Two helices of a small binder must hold onto a patch of β-strands whose side chains are mostly polar or charged. Basic residues stand close to acidic ones, exposed strand backbone offers hydrogen bonds, and there are only a few nonpolar footholds. A good binder has to answer the charges, satisfy the polar groups and still bury some greasy surface.

The target is a START-like domain-containing protein from Spirosomataceae, and the binder is a 65-residue minibinder. All structures and outcomes here come from a computer model, not from measurement, so whether any design really binds is unknown.

Target sequence: MTKHKFVTEFPFKTSPKVLFNYINSAGGLQQWFANHVSIDSDQNYIFEWDETLHKATHVSRPGKSARFDFLDADEGNSLEFKLILGELDGSTYLRISDTSDNDDDDELQDLWEGLISDLKDIVGG

Starting binder sequence: SKEKEELKIKLLSLAKELASLDPEYQYAYDQAIRIAKQNIRNVMKILLELVEELYQEYLAKKAAQ

In the starting model, binder helix 2 lays Y27 against the target's P62 and I35 against V59. Q31 and R34 hydrogen-bond to the backbone of S60 and H58, R34 also rests on Q43, and Q38 hydrogen-bonds to N44. From helix 3, V43 touches T57 and D69, I46 covers R67, L50 and L54 lie on R61, and E57 forms a salt bridge with R61. Each design below mutates the baseline, the best binder so far, and becomes the new baseline only if it is predicted to bind better.

### E to D at position 57

E57, on binder helix 3, forms a salt bridge with the target's R61. The mutation keeps the negative charge but shortens the side chain. It is predicted to diminish binding, and the baseline stays. D57 still pairs with R61 in the model, so the charge match survives; the shorter reach may make it a weaker partner.

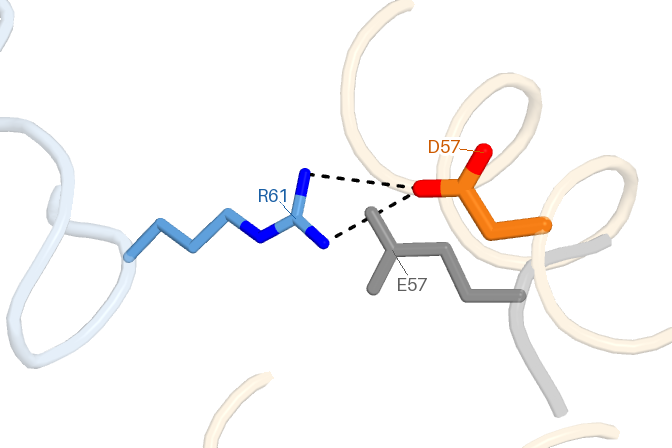
Close-up of E to D at position 57, with the old side chain in gray, the new one in orange and the target's R61 in blue. The close-ups each come from a single predicted structure, whose polar contacts are dashed; only those that persist from model to model count as bonds in the text.

### Y to P at position 27

Y27 sits on binder helix 2, its ring against the target's P62. Proline is smaller, is not aromatic and fits poorly inside a helix. This design is predicted to diminish binding severely and is not kept. The model finds no reliable placement for P27, so its contacts cannot be read. Loss of the ring, strain in the helix, or both could be responsible.

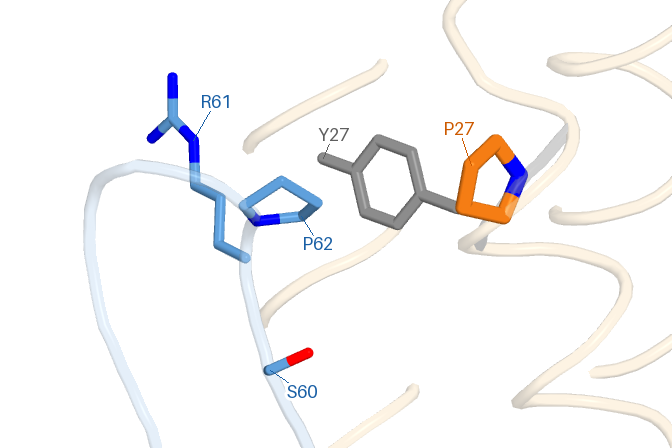
Close-up of Y to P at position 27, laid onto the earlier design's pose, with the target's S60, R61 and P62.

### Y to W at position 27, with I to A at position 35

Two helix 2 residues change together: Y27, which touches the target's P62, and I35, which covers V59. The pair is predicted to diminish binding, so neither mutation is carried forward. W27 reaches R61 as well as P62, but A35 has no lasting contact. Nearby, Q38 gains a hydrogen bond to the backbone of D42, while D69 exchanges V43 for I46. The likeliest cost is the nonpolar cover lost from V59, though the pair does not separate the two effects.

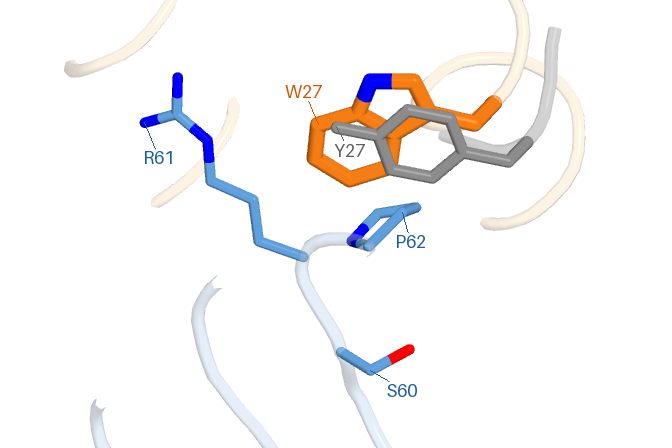
Close-up of Y to W at position 27, with the target's S60, R61 and P62.

### E to S at position 57

Position 57 changes again, this time from the glutamate that pairs with the target's R61 to a small, neutral serine. Binding is predicted to diminish sharply, and the baseline is unchanged. No trustworthy pose emerges for S57. Serine cannot form a salt bridge, which fits the milder loss seen with aspartate, where the charge was kept.

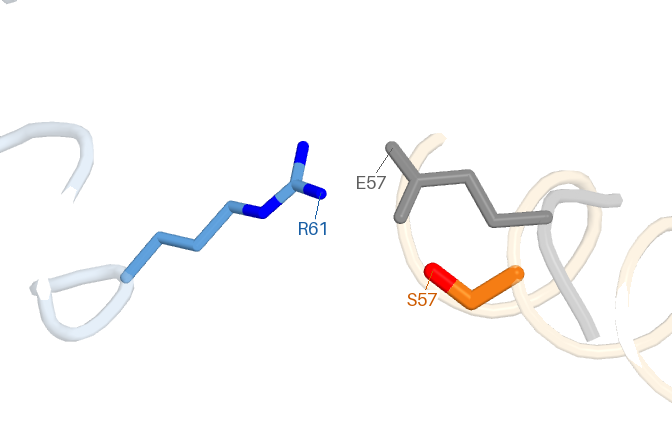
Close-up of E to S at position 57, laid onto the earlier design's pose, with the target's R61.

### V to L at position 43

V43, near the start of helix 3, touches the target's T57 and D69. Leucine is also nonpolar, but slightly larger. The mutation is predicted to diminish binding by a large margin and is dropped. L43 keeps both contacts, and Q31 even gains one with V59, so the contact list does not explain the loss. The extra bulk may simply fit badly here.

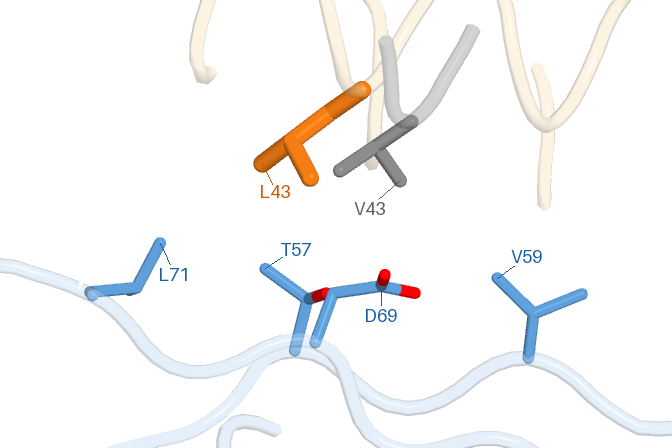
Close-up of V to L at position 43, with the target's T57, V59, D69 and L71.

### R to E at position 41

R41 is on helix 3 but has no steady contact with the target. Glutamate reverses its charge. This design is predicted to boost binding and becomes the new baseline, carrying E41. The new residue touches nothing on the target either, so direct contacts cannot account for the gain. A longer-range charge effect is possible, since the site contains R61, K64 and R67.

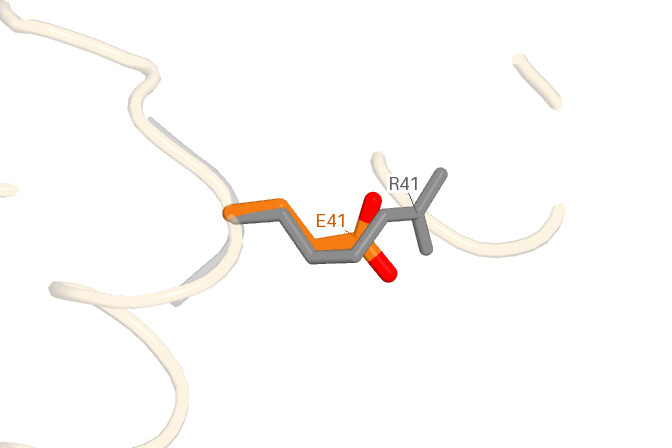
Close-up of R to E at position 41, where no target residue is close enough to be drawn.

### Q to H at position 31, with L to F at position 47

Q31 hydrogen-bonds to the backbone of the target's S60 from helix 2, and L47 on helix 3 only grazes V59. Both are replaced by ring-bearing residues. Together they are predicted to diminish binding severely, leaving the baseline as it was. Neither H31 nor F47 has a dependable modelled position. Two bulkier, stiffer side chains may crowd the interface, but which one does the harm is unclear.

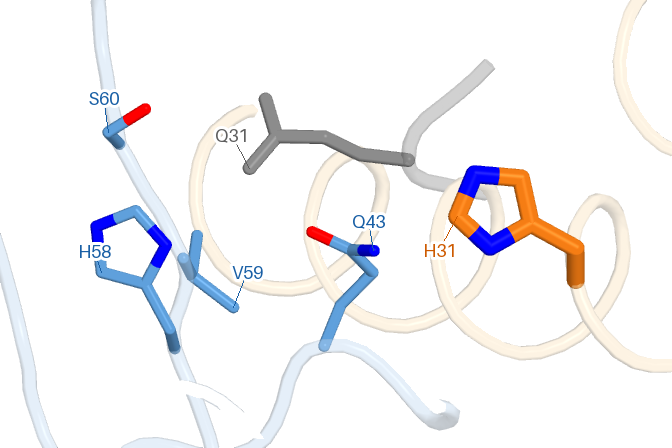
Close-up of Q to H at position 31, laid onto the earlier design's pose, with the target's Q43, H58, V59 and S60.

### Y to W at position 27, with L to F at position 50

In the current baseline Y27 touches both R61 and P62 of the target, and L50 on helix 3 also lies on R61. This pair of aromatic mutations is predicted to diminish binding, and neither is kept. W27 and F50 hold the same contacts as their predecessors. Around them, Q31 gains V59 and I40 gains L71, but L54 leaves R61. Phenylalanine's bulk may displace L54, although the effect of each mutation remains unresolved.

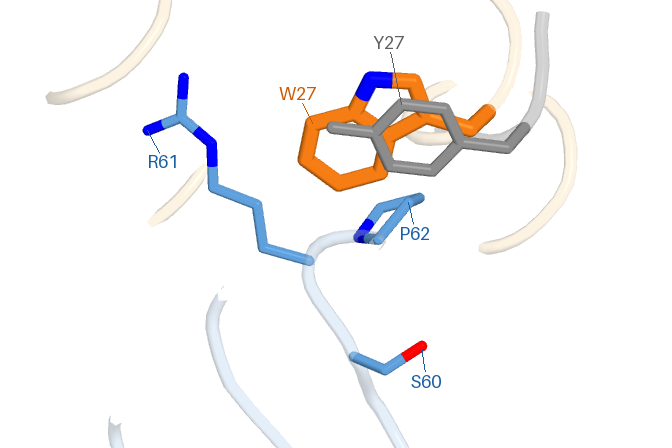
Close-up of Y to W at position 27, with the target's S60, R61 and P62.

### L to M at position 50

L50 alone is changed here, from a branched side chain resting on the target's R61 to a longer, unbranched one. The mutation is predicted to boost binding, so M50 joins E41 in the baseline. M50 keeps R61 and adds V59. Its slim, flexible, nonpolar chain probably lets it cover both.

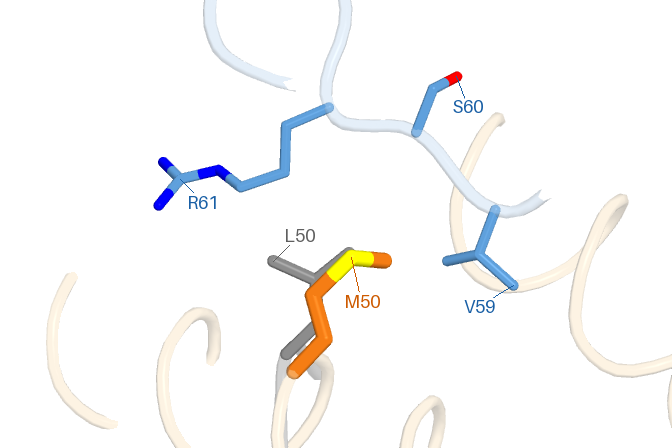
Close-up of L to M at position 50, with the target's V59, S60 and R61.

### Y to L at position 27, with R to S at position 34

Y27 covers the target's R61 and P62, while R34 rests on Q43 and hydrogen-bonds to the backbone of H58. Leucine removes the aromatic ring, and serine removes a long, charged side chain. The combination is predicted to diminish binding drastically and is discarded. Neither new residue is placed with confidence. Both lose size and function, so the blame cannot be divided.

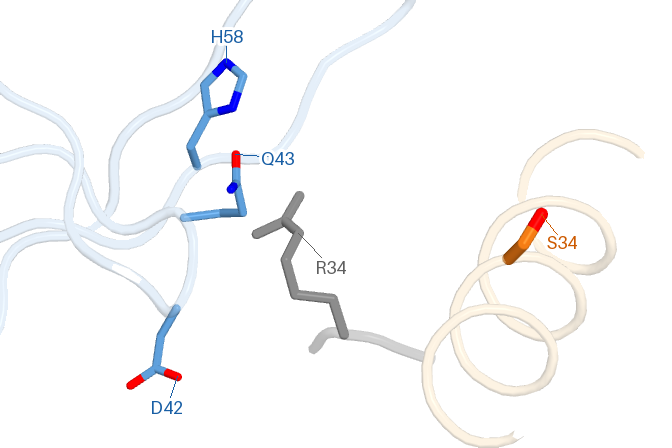
Close-up of R to S at position 34, laid onto the earlier design's pose, with the target's D42, Q43 and H58.

### Q to S at position 38

Q38, on helix 2, hydrogen-bonds to the target's N44 and to the backbone of D42. Serine is polar but much shorter. Binding is predicted to stay about the same, and the baseline keeps its glutamine. S38 makes no steady contact, while Q31 picks up V59. The hydrogen bonds of Q38 therefore seem to contribute little overall in the model.

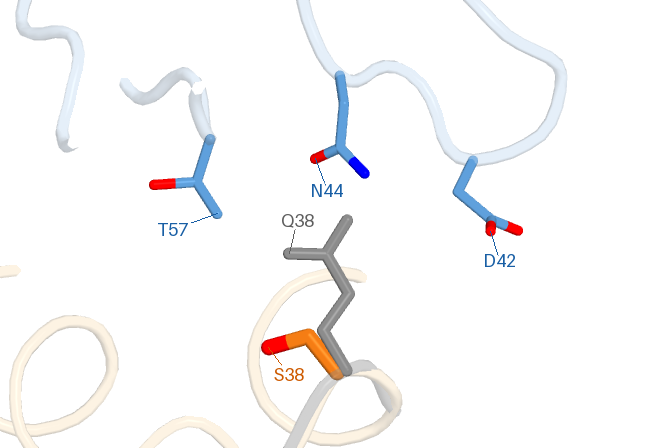
Close-up of Q to S at position 38, with the target's D42, N44 and T57.

### Y to F at position 27

This mutation removes only the hydroxyl of Y27 and keeps the ring that lies on the target's R61 and P62. Predicted binding is essentially level with the baseline, which is retained. F27 touches the same two residues, suggesting that the ring matters here and the hydroxyl hardly does.

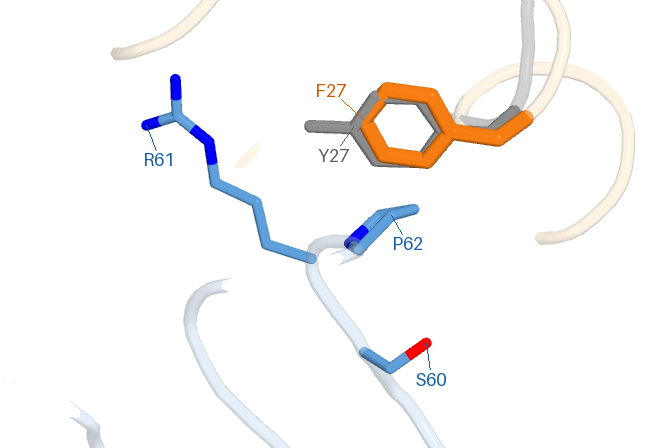
Close-up of Y to F at position 27, with the target's S60, R61 and P62.

### L to P at position 47

L47 lies within helix 3 and makes only slight contact with the target's V59. Proline is predicted to diminish binding severely, and the baseline stands. P47 still grazes V59, and Q31 gains contacts with V59 and S60, so the direct contacts do not reveal the damage. Proline disfavors helices, and a disturbed helix 3 is the likelier cause.

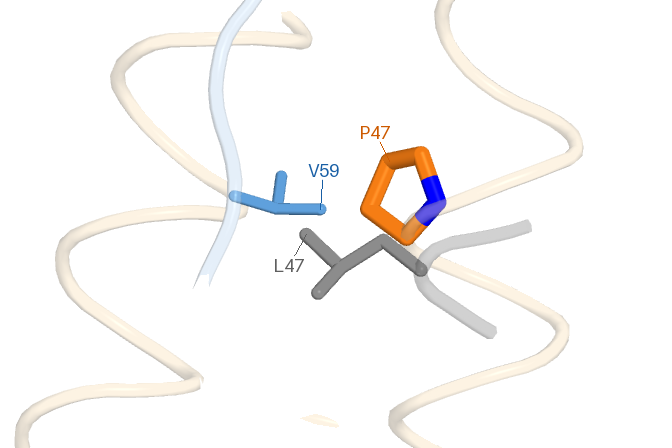
Close-up of L to P at position 47, with the target's V59.

### L to F at position 54

L54, farther along helix 3, lies against the target's R61. Phenylalanine is larger and aromatic. A severe drop in binding is predicted, and the mutation is not carried on. F54 stays on R61, and both Q31 and L47 gain V59, but M50 loses its contact with R61. The bulky ring may be crowding its neighbor.

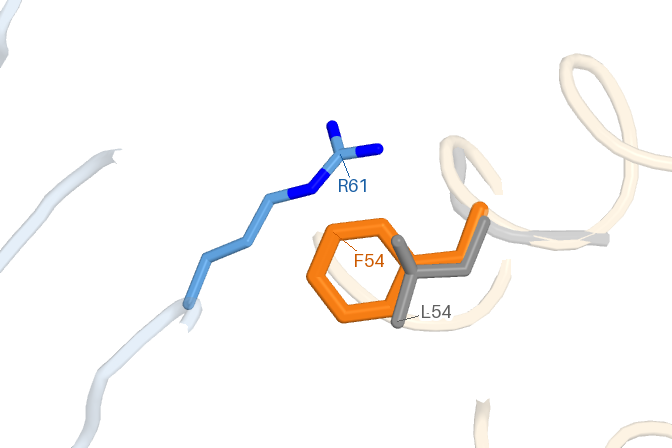
Close-up of L to F at position 54, with the target's R61.

### M to R at position 50

M50 covers the target's V59 and R61. Arginine is also long, but it brings a positive charge. The change is predicted to diminish binding heavily, so methionine remains. R50 has no reliable modelled position. A positive charge beside R61 should be repelled, and it suits nonpolar V59 poorly.

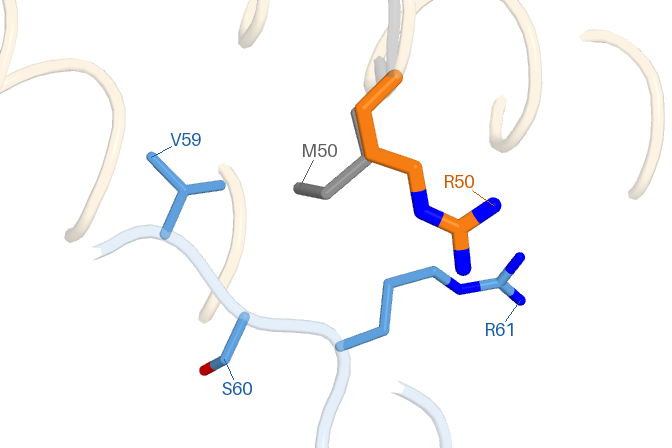
Close-up of M to R at position 50, laid onto the earlier design's pose, with the target's V59, S60 and R61.

### Q to L at position 31, with R to K at position 34

Q31 hydrogen-bonds to the backbone of the target's S60; R34 does the same with H58 and also rests on Q43. Leucine cannot hydrogen-bond through its side chain, whereas lysine keeps the positive charge. The pair is predicted to diminish binding by a wide margin and is rejected. Neither replacement has a dependable pose. Losing the polar group at position 31 may matter, but the two effects are not separated.

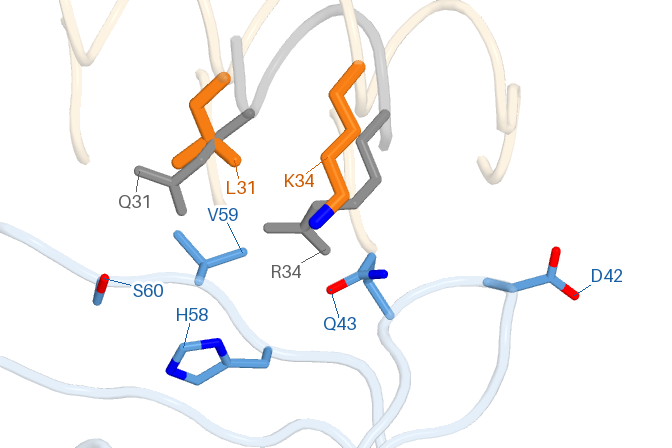
Close-up of R to K at position 34 and Q to L at position 31, with the target's D42, Q43, H58, V59 and S60.

### Y to A at position 27

Here Y27, which covers the target's R61 and P62, is cut back to a methyl group. Binding is predicted to diminish severely, and the tyrosine stays. The model cannot place A27 with confidence. Alanine suits a helix, so the lost ring is a likelier cause than helix strain.

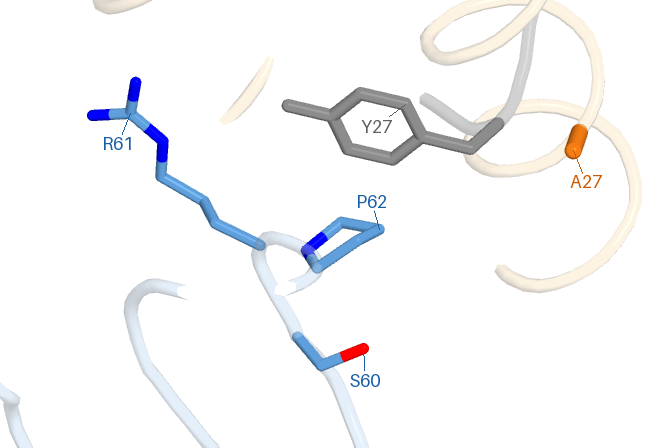
Close-up of Y to A at position 27, laid onto the earlier design's pose, with the target's S60, R61 and P62.

### N to T at position 42, with E to D at position 57

N42, on helix 3, brushes the target's D69, and E57 pairs with R61. The double mutation is predicted to diminish binding and is set aside. T42 has no steady contact, D57 keeps its salt bridge, and Q31 gains V59. The shorter acid was also unfavorable alone in the starting binder, so it may explain much of this loss; the share due to threonine is unknown.

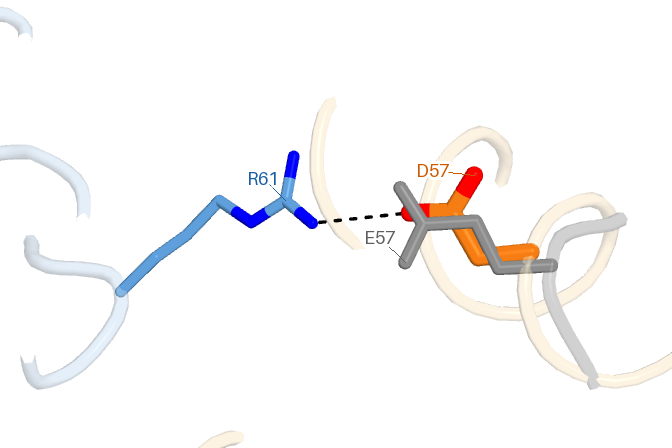
Close-up of E to D at position 57, with the target's R61.

### Y to W at position 27, with L to E at position 54

Y27 lies on the target's R61 and P62, and L54 also rests on R61. One mutation enlarges the aromatic ring, and the other replaces a nonpolar side chain with an acid. Together they are predicted to boost binding, and both enter the baseline. W27 keeps its two contacts, while E54 forms salt bridges with R61 and K64. Q31 and N42 gain hydrogen bonds to S60 and D69, and L47 settles on V59. The new charge pairing is a plausible source of the gain, but tryptophan's share is not isolated.

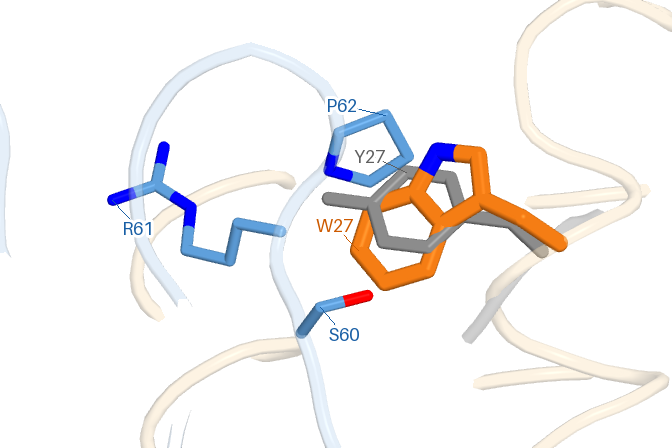
Close-up of Y to W at position 27, with the target's S60, R61 and P62.

### The best design

This last design is the best overall, with predicted binding far stronger than the starting binder's. It carries W27, E41, M50 and E54.

Final binder sequence: SKEKEELKIKLLSLAKELASLDPEYQWAYDQAIRIAKQNIENVMKILLEMVEEEYQEYLAKKAAQ

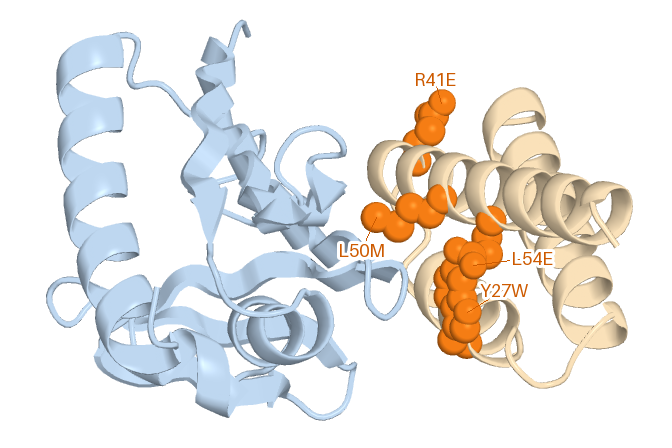
The whole final complex, with the target in pale blue, the binder in pale orange and the side chains that differ from the start as orange spheres.

### What this target wants from a binder

The predictions favor acids on helix 3 facing the target's R61 and K64. In the final model E53, E54 and E57 all pair with R61, and the last two also reach K64. At position 57 glutamate is preferred to aspartate, and serine is much worse. Glutamate at 54 looks good but was tried only alongside W27, while phenylalanine there is strongly disfavored.

Position 27 needs an aromatic ring over R61 and P62. Tyrosine and phenylalanine are predicted to be equivalent, tryptophan is workable but never tested alone, and alanine and proline are poor. Position 50 wants a slim, flexible, nonpolar chain such as methionine, not a positive charge. Position 43 favors valine over leucine. I35 probably earns its place on V59, though its replacement was tested only in a pair.

Q31 and R34 appear worth keeping for their hydrogen bonds to the strand backbone, with the same caution about paired mutations. Q38 is more open to change. Away from direct contact, glutamate is favored over arginine at position 41, for reasons the contacts do not show. Above all, the predictions advise against proline within either helix, added bulk at positions 43 and 54, and positive charge beside R61.